# Nanobody design against a putative pre-16S rRNA nuclease

The target is a putative pre-16S rRNA nuclease from Gammaproteobacteria.

Target sequence: MPDTPDPERTSGTLLGFDFGTRKIGVAVGQTLTGTATPLETLELVNHKPDWVRIEQLINEWQPQALVVGLPLDVDDSETDATQPALRFSRQLEGRFHLTVHLADERFTSFEARDRLGHRAKRLEDYDAVAAKLILETWFNER

Starting nanobody, numbered sequentially along the chain: EVQLVESGGGVVQPGGSLRLSCVASRITRRILLMAWYRQTPGNQRDWLATIDSSGDADYADSVKGRFTVSRDNAKNTVYLQMNSLRPEDTALYYCRDQRTPYWGQGTLVTVSS

Predicted structure:
């Protein structure tokens, strides 16, 4: 039961992010169709995201909102990956003034992620496909 | 299902202070990242501040130094302390848990002499 409609949730394009300490996967999705496509994987230097490239992607795709994967342990407690993802999310919102949603990575299918690892002959696309899965999880929770 | 309720708005003179509250009810999961926004008629919501579970916070340049976000985990409450209020701070103020796509009804702040 929603309290107030969220226009970003009901229409438009989203960018999804799989944040990691060495790489950030990026995907694009459409709220209307609930579909997502991997875009690219960005590298970090000295733990700094490539903000120039992220801005370019935002300008190219004009997303209504952003989605970041939220890594948690099975009991909803934080892992070592949680705080870096929260920090990245704060930076996205502060830099681009777009709504940022957190999608629970525990609900991306472990089986789907495992099959991705087995099927990916080139690991360079793994993070971008993980971002696609994050967007799909976000759509399925809605 | 988390439901957030904003409160503490009101009418205040320029230079005054208000403290807004954002209270979570029916907590079924941890609240890890919460943000405050405001909206004037005919405009998009403006982001103001975000606070995470460790207490680290970020602020929009327009409010940095005047607004402070804080949290009280025992009460499942996030606060926005607003000082040195200006007429341009007049708006409907919202809080949102970033794990949920929903918005509350907001709390109105009016700054006028």
């Amino acid at each position: 039961m929603p309290d107030t409609p969220d226009p970003e949730r009901t229409s438009g394009t989203l960018l999804g992010f799989d944040f990691g300490t060495r790489k950030i996967g990026v995907a694009v999705g459409q709220t209307l169709t609930g579909t997502a496509t991997p875009l690219e994987t960005l590298e970090l230097v000295n733990h700094k995201p490539d903000w120039v490239r992220i801005e370019q992607l935002i300008n190219e795709w004009q997303p209504q909102a952003l989605v970041v994967g939220l890594p948690l342990d099975v009991d909803d407690s934080e892992t070592d990956a949680t705080q870096p993802a929260l920090r990245f999310s704060r930076q996205l919102e502060g830099r681009f003034h777009l709504t940022v949603h957190l999608a629970d990575e525990r609900f991306t299918s472990f089986e789907a992620r495992d099959r991705l690892g087995h099927r990916a002959k080139r690991l360079e696309d793994y993070d971008a496909v993980a971002a696609k899965l994050i967007l799909e999880t976000w759509f399925n929770e809605r | 299902e988390v439901q957030l309720v904003e409160s503490g708005g009101g009418v205040v003179q320029p230079g005054g202070s208000l403290r807004l509250s954002c209270v979570a009810s029916r907590i079924t999961r941890r609240i890890l990242l919460m943000a405050w926004y405001r909206q004037t008629p005919g405009n998009q919501r403006d982001w103001l501040a975000t606070i995470d579970s460790s207490g680290d916070a970020d602020y929009a340049d327009s409010v940095k130094g005047r607004f402070t976000v804080s949290r009280d985990n025992a009460k499942n409450t996030v606060y926005l302390q607003m000082n040195s209020l200006r007429p341009e701070d007049t708006a409907l103020y919202y809080c949102r848990d970033q794990r949920t796509p929903y918005w509350g009804q907001g709390t109105l702040v009016t700054v006028s002499s």

All structures here are predicted, and every verdict on binding is computed from them rather than measured.

## CDR1 and CDR2 along the target's R90 helix

The first candidate carries T50Q and D58E. In CDR2, T50 rests against target R90 and hydrogen-bonds to target E93, while D58 forms a salt bridge with R90. The pair is predicted to hurt binding badly, and no reliable pose emerges. Both swaps keep polar chemistry but add length, so the fit along this helix may depend on short side chains.

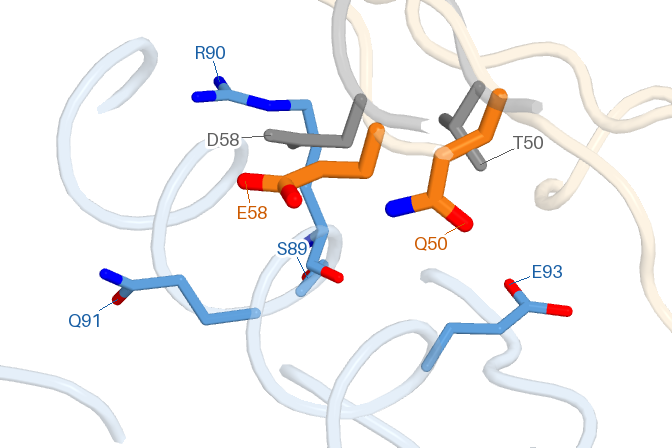
T50Q and D58E near target R90 and E93, with old side chains in gray, new ones in orange and target residues in blue. Here and below, any dashes link polar atoms that lie close in one sampled model; the description keeps to bonds found in a majority of the models.

Next come L33Y and D56E. CDR1's L33 nestles against target L86, R90 and L102, whereas D56 only grazes R90. As far as predicted binding goes, the combination is highly detrimental. The binder cannot be placed with confidence. Tyrosine may be too bulky for the leucine's spot, though D56E could contribute.

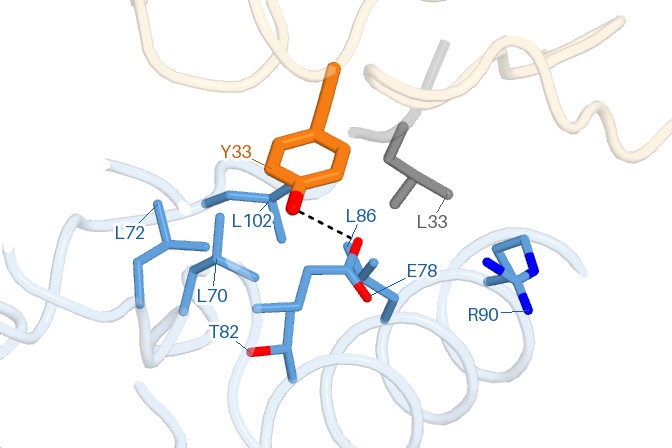
L33Y among target L86, R90 and L102.

The binder is then altered by L32E and Q98W. L32 lies against target L70, L72, E78 and L86. In CDR3, Q98 hydrogen-bonds to target E93 and pairs backbone to backbone with target L102. The modelled grip loosens drastically, leaving no trustworthy pose. Either swap could be responsible: one puts a charge among leucines and beside an acid, and the other brings great bulk to a backbone pairing.

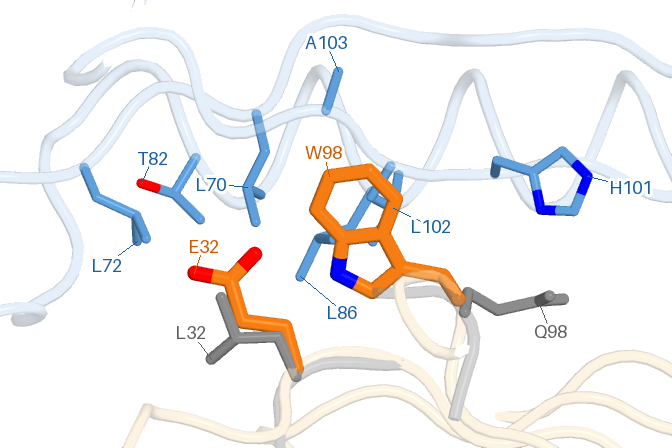
Q98W and L32E laid onto the earlier pose, near target L70, L72, L86 and L102.

## The edges of the interface

The next candidate combines R29K with P101E. R29 brushes target D76, and P101, in CDR3, sits against target R9 and W138. Against the starting design, the prediction is better, and this becomes the incumbent. K29 remains marginal. E101 keeps the proline's neighbors while adding a salt bridge to target R142 and a hydrogen bond to the backbone of target T10. An acid among arginines plausibly explains the gain, although it is not tested alone.

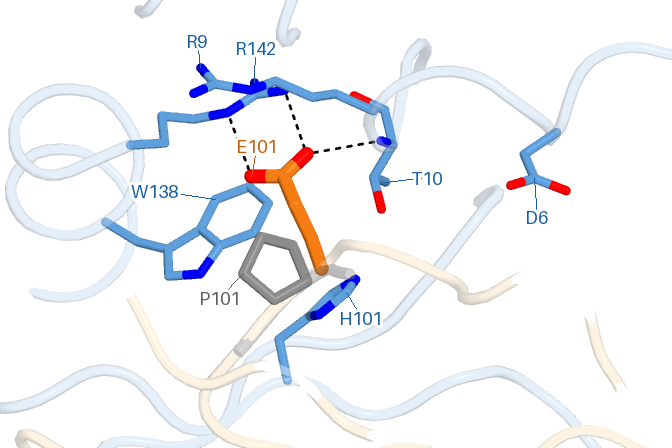
P101E beside target R9, T10, W138 and R142.

## CDR2 and the loops beside it

K29H and D58K change a residue that skims target D76 and one that pairs with target R90. Together they appear to hurt predicted binding severely, and the model settles on no dependable pose. Lysine at 58 would replace attraction to R90 with repulsion, a likelier cause than the peripheral swap at 29.

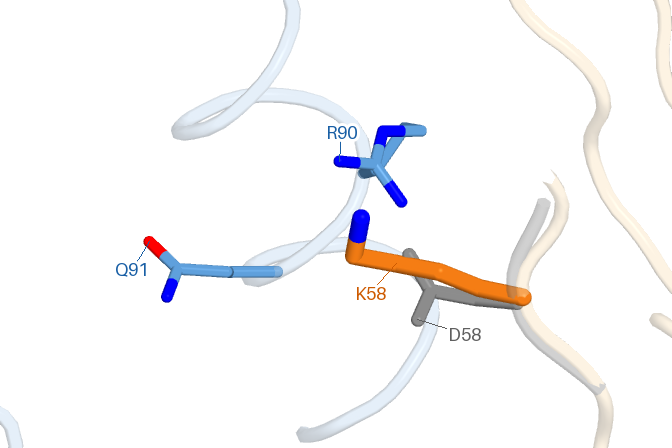
D58K laid onto the earlier pose, near target R90 and Q91.

D52N and S54G both fall in CDR2. D52 touches target L86 and forms a salt bridge with R90, while S54 has only slight contact with target Q83. For computed binding, the pair is strongly detrimental, and the pose shifts. N52 hydrogen-bonds to target E78 instead, and G54 has no consistent partner. The binder's Y37 and W47 gain contact with E93 and R90 respectively, but its R30 loses hold of target D76 and its L32 leaves E78. Asparagine is close to aspartate in size, which suggests that the charge helps set the pose.

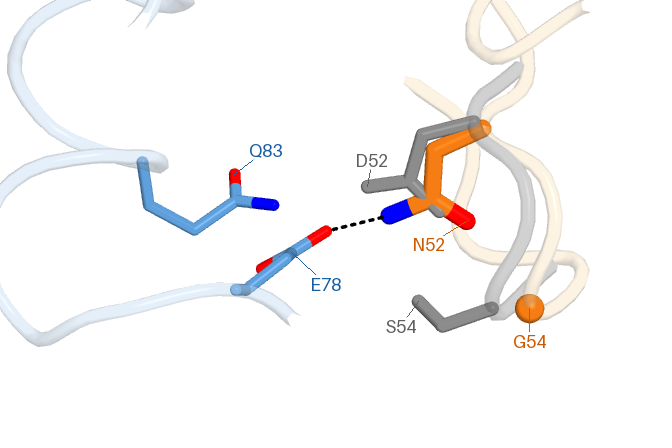
D52N and S54G near target E78 and Q83, with the old binder laid onto the new pose.

Another candidate pairs L33Y with R96T. L33 sits among target L86, R90 and L102, and CDR3's R96 hydrogen-bonds to target H101 and the backbone of V100. The predicted grip is greatly weakened, with no credible pose. Tyrosine at 33 has now fared poorly with different partners, which points toward crowding, but threonine also probably lacks the reach to make R96's bonds.

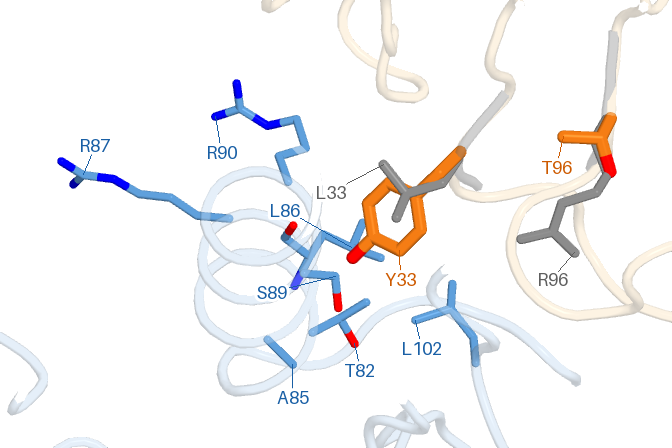
L33Y and R96T laid onto the earlier pose, with target L86, S89, R90 and L102.

## CDR3 along the target's V100–L102 strand

D52S and R99D each replace a salt-bridging residue. D52 pairs with target R90. R99 pairs with target D76 and D104 and leans on L70 and L102, though it also lies near the like charge of R106. The candidate is predicted to be far worse than the incumbent, and it docks differently. S52 meets target L123, while D99 pairs with target K132, close to the acidic E136. Losing the R90 bridge and facing an acid toward D76 and D104 may both disfavor the original site.

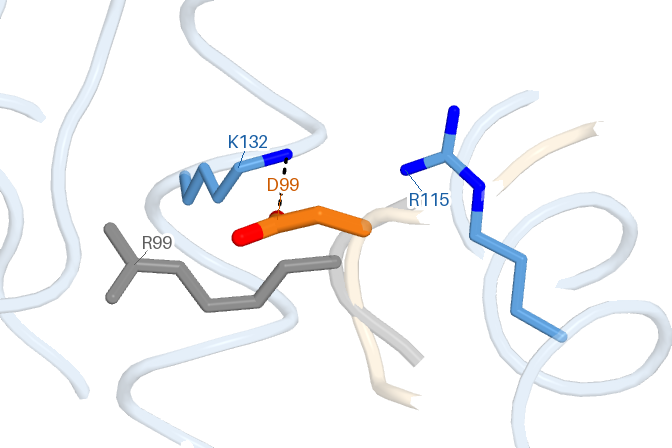
R99D near target R115 and K132, with the old binder laid onto the new pose.

L33F and R96G revisit the leucine beside target L86, R90 and L102 and the arginine bonded to target V100 and H101. These swaps seem very harmful to predicted binding, and placement becomes uncertain. Phenylalanine lacks tyrosine's hydroxyl, so ring size may be the shared difficulty. Glycine, however, removes R96's side chain entirely, and the effects cannot be separated.

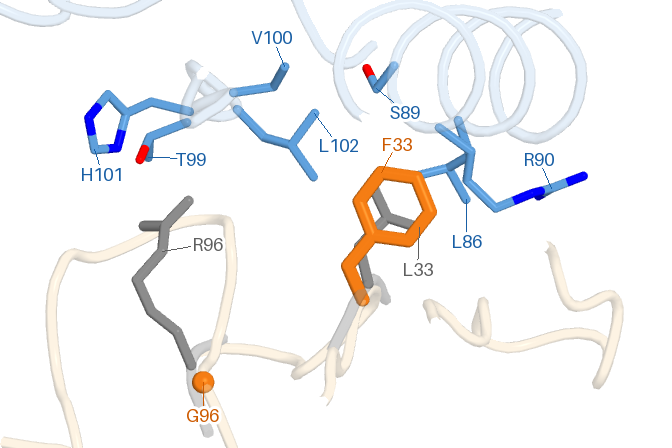
L33F and R96G with target L86, R90, V100, H101 and L102.

K29R restores the original residue at the fringe near target D76. It comes with Q98N, which shortens the side chain bonded to target E93 and lying against L102. In terms of predicted binding, the pair is beneficial, and it becomes the incumbent. N98 keeps the backbone pairing with L102 but trades the E93 bond for one to the backbone of target V100. Since R29 still makes little contact, a closer fit to the strand is the likelier explanation.

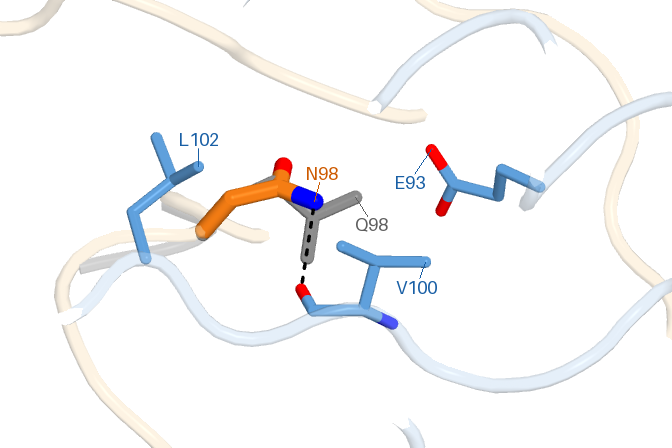
Q98N beside target E93, V100 and L102.

The binder next takes R29T and R99S. R29 lightly touches target D76, while R99 contacts target L70 and L102 and bridges to D76 and D104. The modelled grip stays about as it was, so the incumbent stands. T29 has no steady partner, and S99 merely brushes L102. The binder's R30 leaves target D76 and S77 for a salt bridge with E78, and its E101 gains a hydrogen bond to target T10. R99 looks more dispensable than its contacts suggest, perhaps because these gains and relief from target R106 offset the loss.

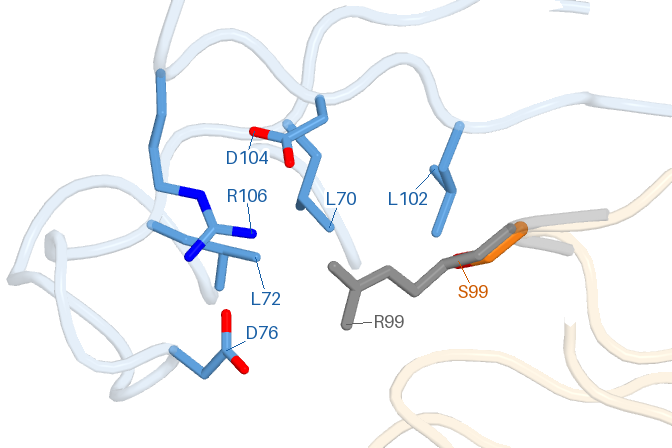
R99S with target L70, D76, L102, D104 and R106.

R99T replaces that same arginine, now alongside E101P. In the incumbent, E101 forms salt bridges with target R9 and R142, bonds to the T10 backbone and touches W138. The computed result is far worse. T99 retains only target L102, P101 just grazes target H101, and the binder's R30 loses D76. Because a small residue at 99 was tolerated with R29T, losing the glutamate is the stronger suspect, though threonine need not behave like serine.

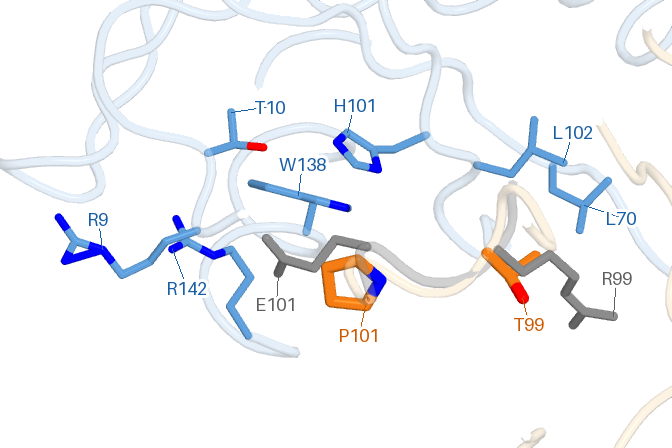
E101P and R99T with target R9, T10, L102, W138 and R142.

## Where the helix meets the strand and loops

The following candidate carries S53L and N98H. S53 hydrogen-bonds to target E78 and Q83, and N98 bonds to the backbones of target V100 and L102. The swaps are predicted to help binding, and the candidate becomes the incumbent. L53 gives up the hydrogen bonds to lie against E78 and L86. H98 keeps the L102 pairing, restores a bond to target E93 and fits against E93, V100 and L102. The binder's R30 moves from target D76 to a salt bridge with E78, and its L33 picks up S89. Fuller packing at either swapped position could account for the gain.

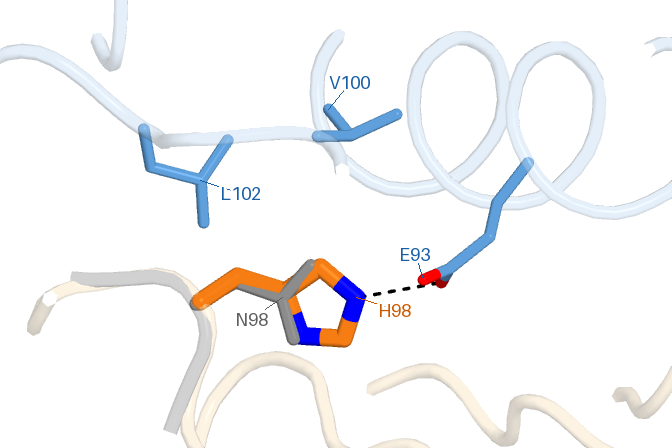
N98H against target E93, V100 and L102.

D58K and E101Y replace acids at separate sites. D58 pairs with target R90, while E101 bridges to target R9 and R142, bonds to T10 and touches H101 and W138. For predicted binding, this is heavily detrimental, and no convincing pose remains. Lysine again confronts R90, and tyrosine cannot form the glutamate's salt bridges, so either may suffice.

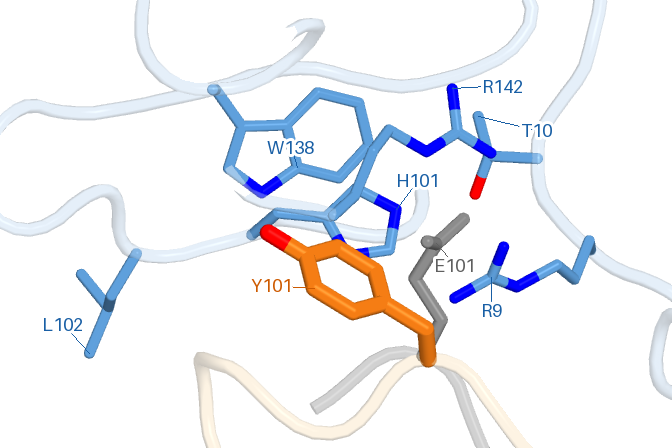
E101Y laid onto the earlier pose, near target R9, T10, W138 and R142.

With T50K and D56Q, the changes return to CDR2. T50 sits against target R90 and bonds to E93, and in this incumbent D56 forms salt bridges with target R87 and R90. The predicted grip slackens sharply, and the pose is unresolved. Lysine might seem to suit E93, but like the earlier glutamine it is long, and it also brings positive charge beside R90 just as D56Q removes an acid.

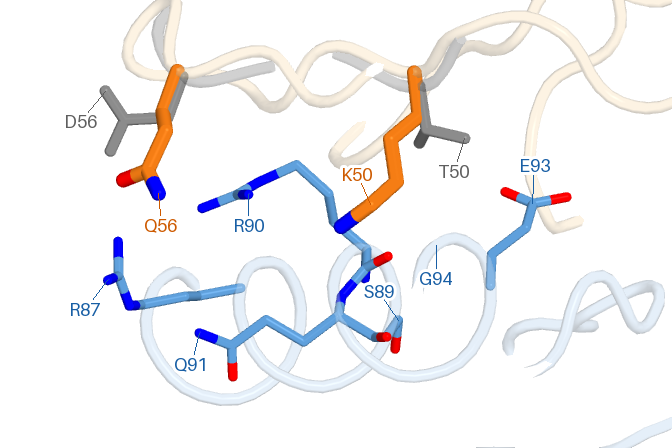
T50K and D56Q laid onto the earlier pose, near target R87, R90 and E93.

L33A and Y102D each remove a sizable side chain. L33 now contacts target S89, R90 and L102, while the binder's Y102 rests against target D6 and R9. Compared with the incumbent, the prediction is much worse, without a secure pose. Alanine probably leaves a gap, and aspartate gives up aromatic contact while approaching the acidic D6. Neither is tested alone.

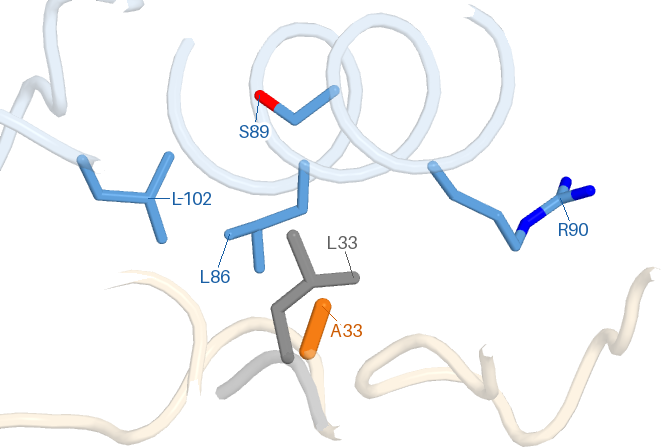
L33A laid onto the earlier pose, with target L86, S89, R90 and L102.

## The resulting interface

The best design overall is the incumbent established by S53L and N98H. It differs from the start by S53L, Q98H and P101E, is predicted to bind far better, and has a confidently modelled interface.

Final sequence: EVQLVESGGGVVQPGGSLRLSCVASRITRRILLMAWYRQTPGNQRDWLATIDLSGDADYADSVKGRFTVSRDNAKNTVYLQMNSLRPEDTALYYCRDHRTEYWGQGTLVTVSS

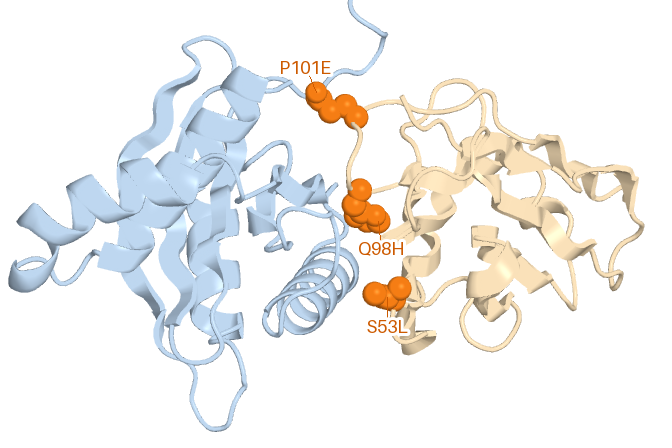
The final complex, with the target in pale blue, the binder in pale orange and side chains that differ from the start as orange spheres.

## What the target wants from a binder

Because swaps always come in pairs, the preferences at single positions are inferences.

The predictions favor acids facing the target's arginines. Binder D52, D56 and D58 surround R90, with D56 also reaching R87, and binder E101 engages R9 and R142. They also favor leucines at binder positions 32, 33 and 53, covering the patch around target L70, L86 and L102.

Along the target strand, the favored arrangement keeps binder R96 and the backbone pairing between position 98 and target L102. A medium-sized polar residue suits 98, and the best design has histidine. It shares target E93 with the binder's Y37 and short T50, while binder Y102 covers target D6 and R9.

The predictions argue against neutralizing or reversing the CDR2 acids, lengthening 50 or 58, and placing a ring or alanine at 33. Candidates with an acid at 32, 99 or 102, tryptophan at 98, a shortened 96, or E101 removed also fare poorly. Position 29 appears the most permissive, and 99 tolerates serine in the one pairing tried.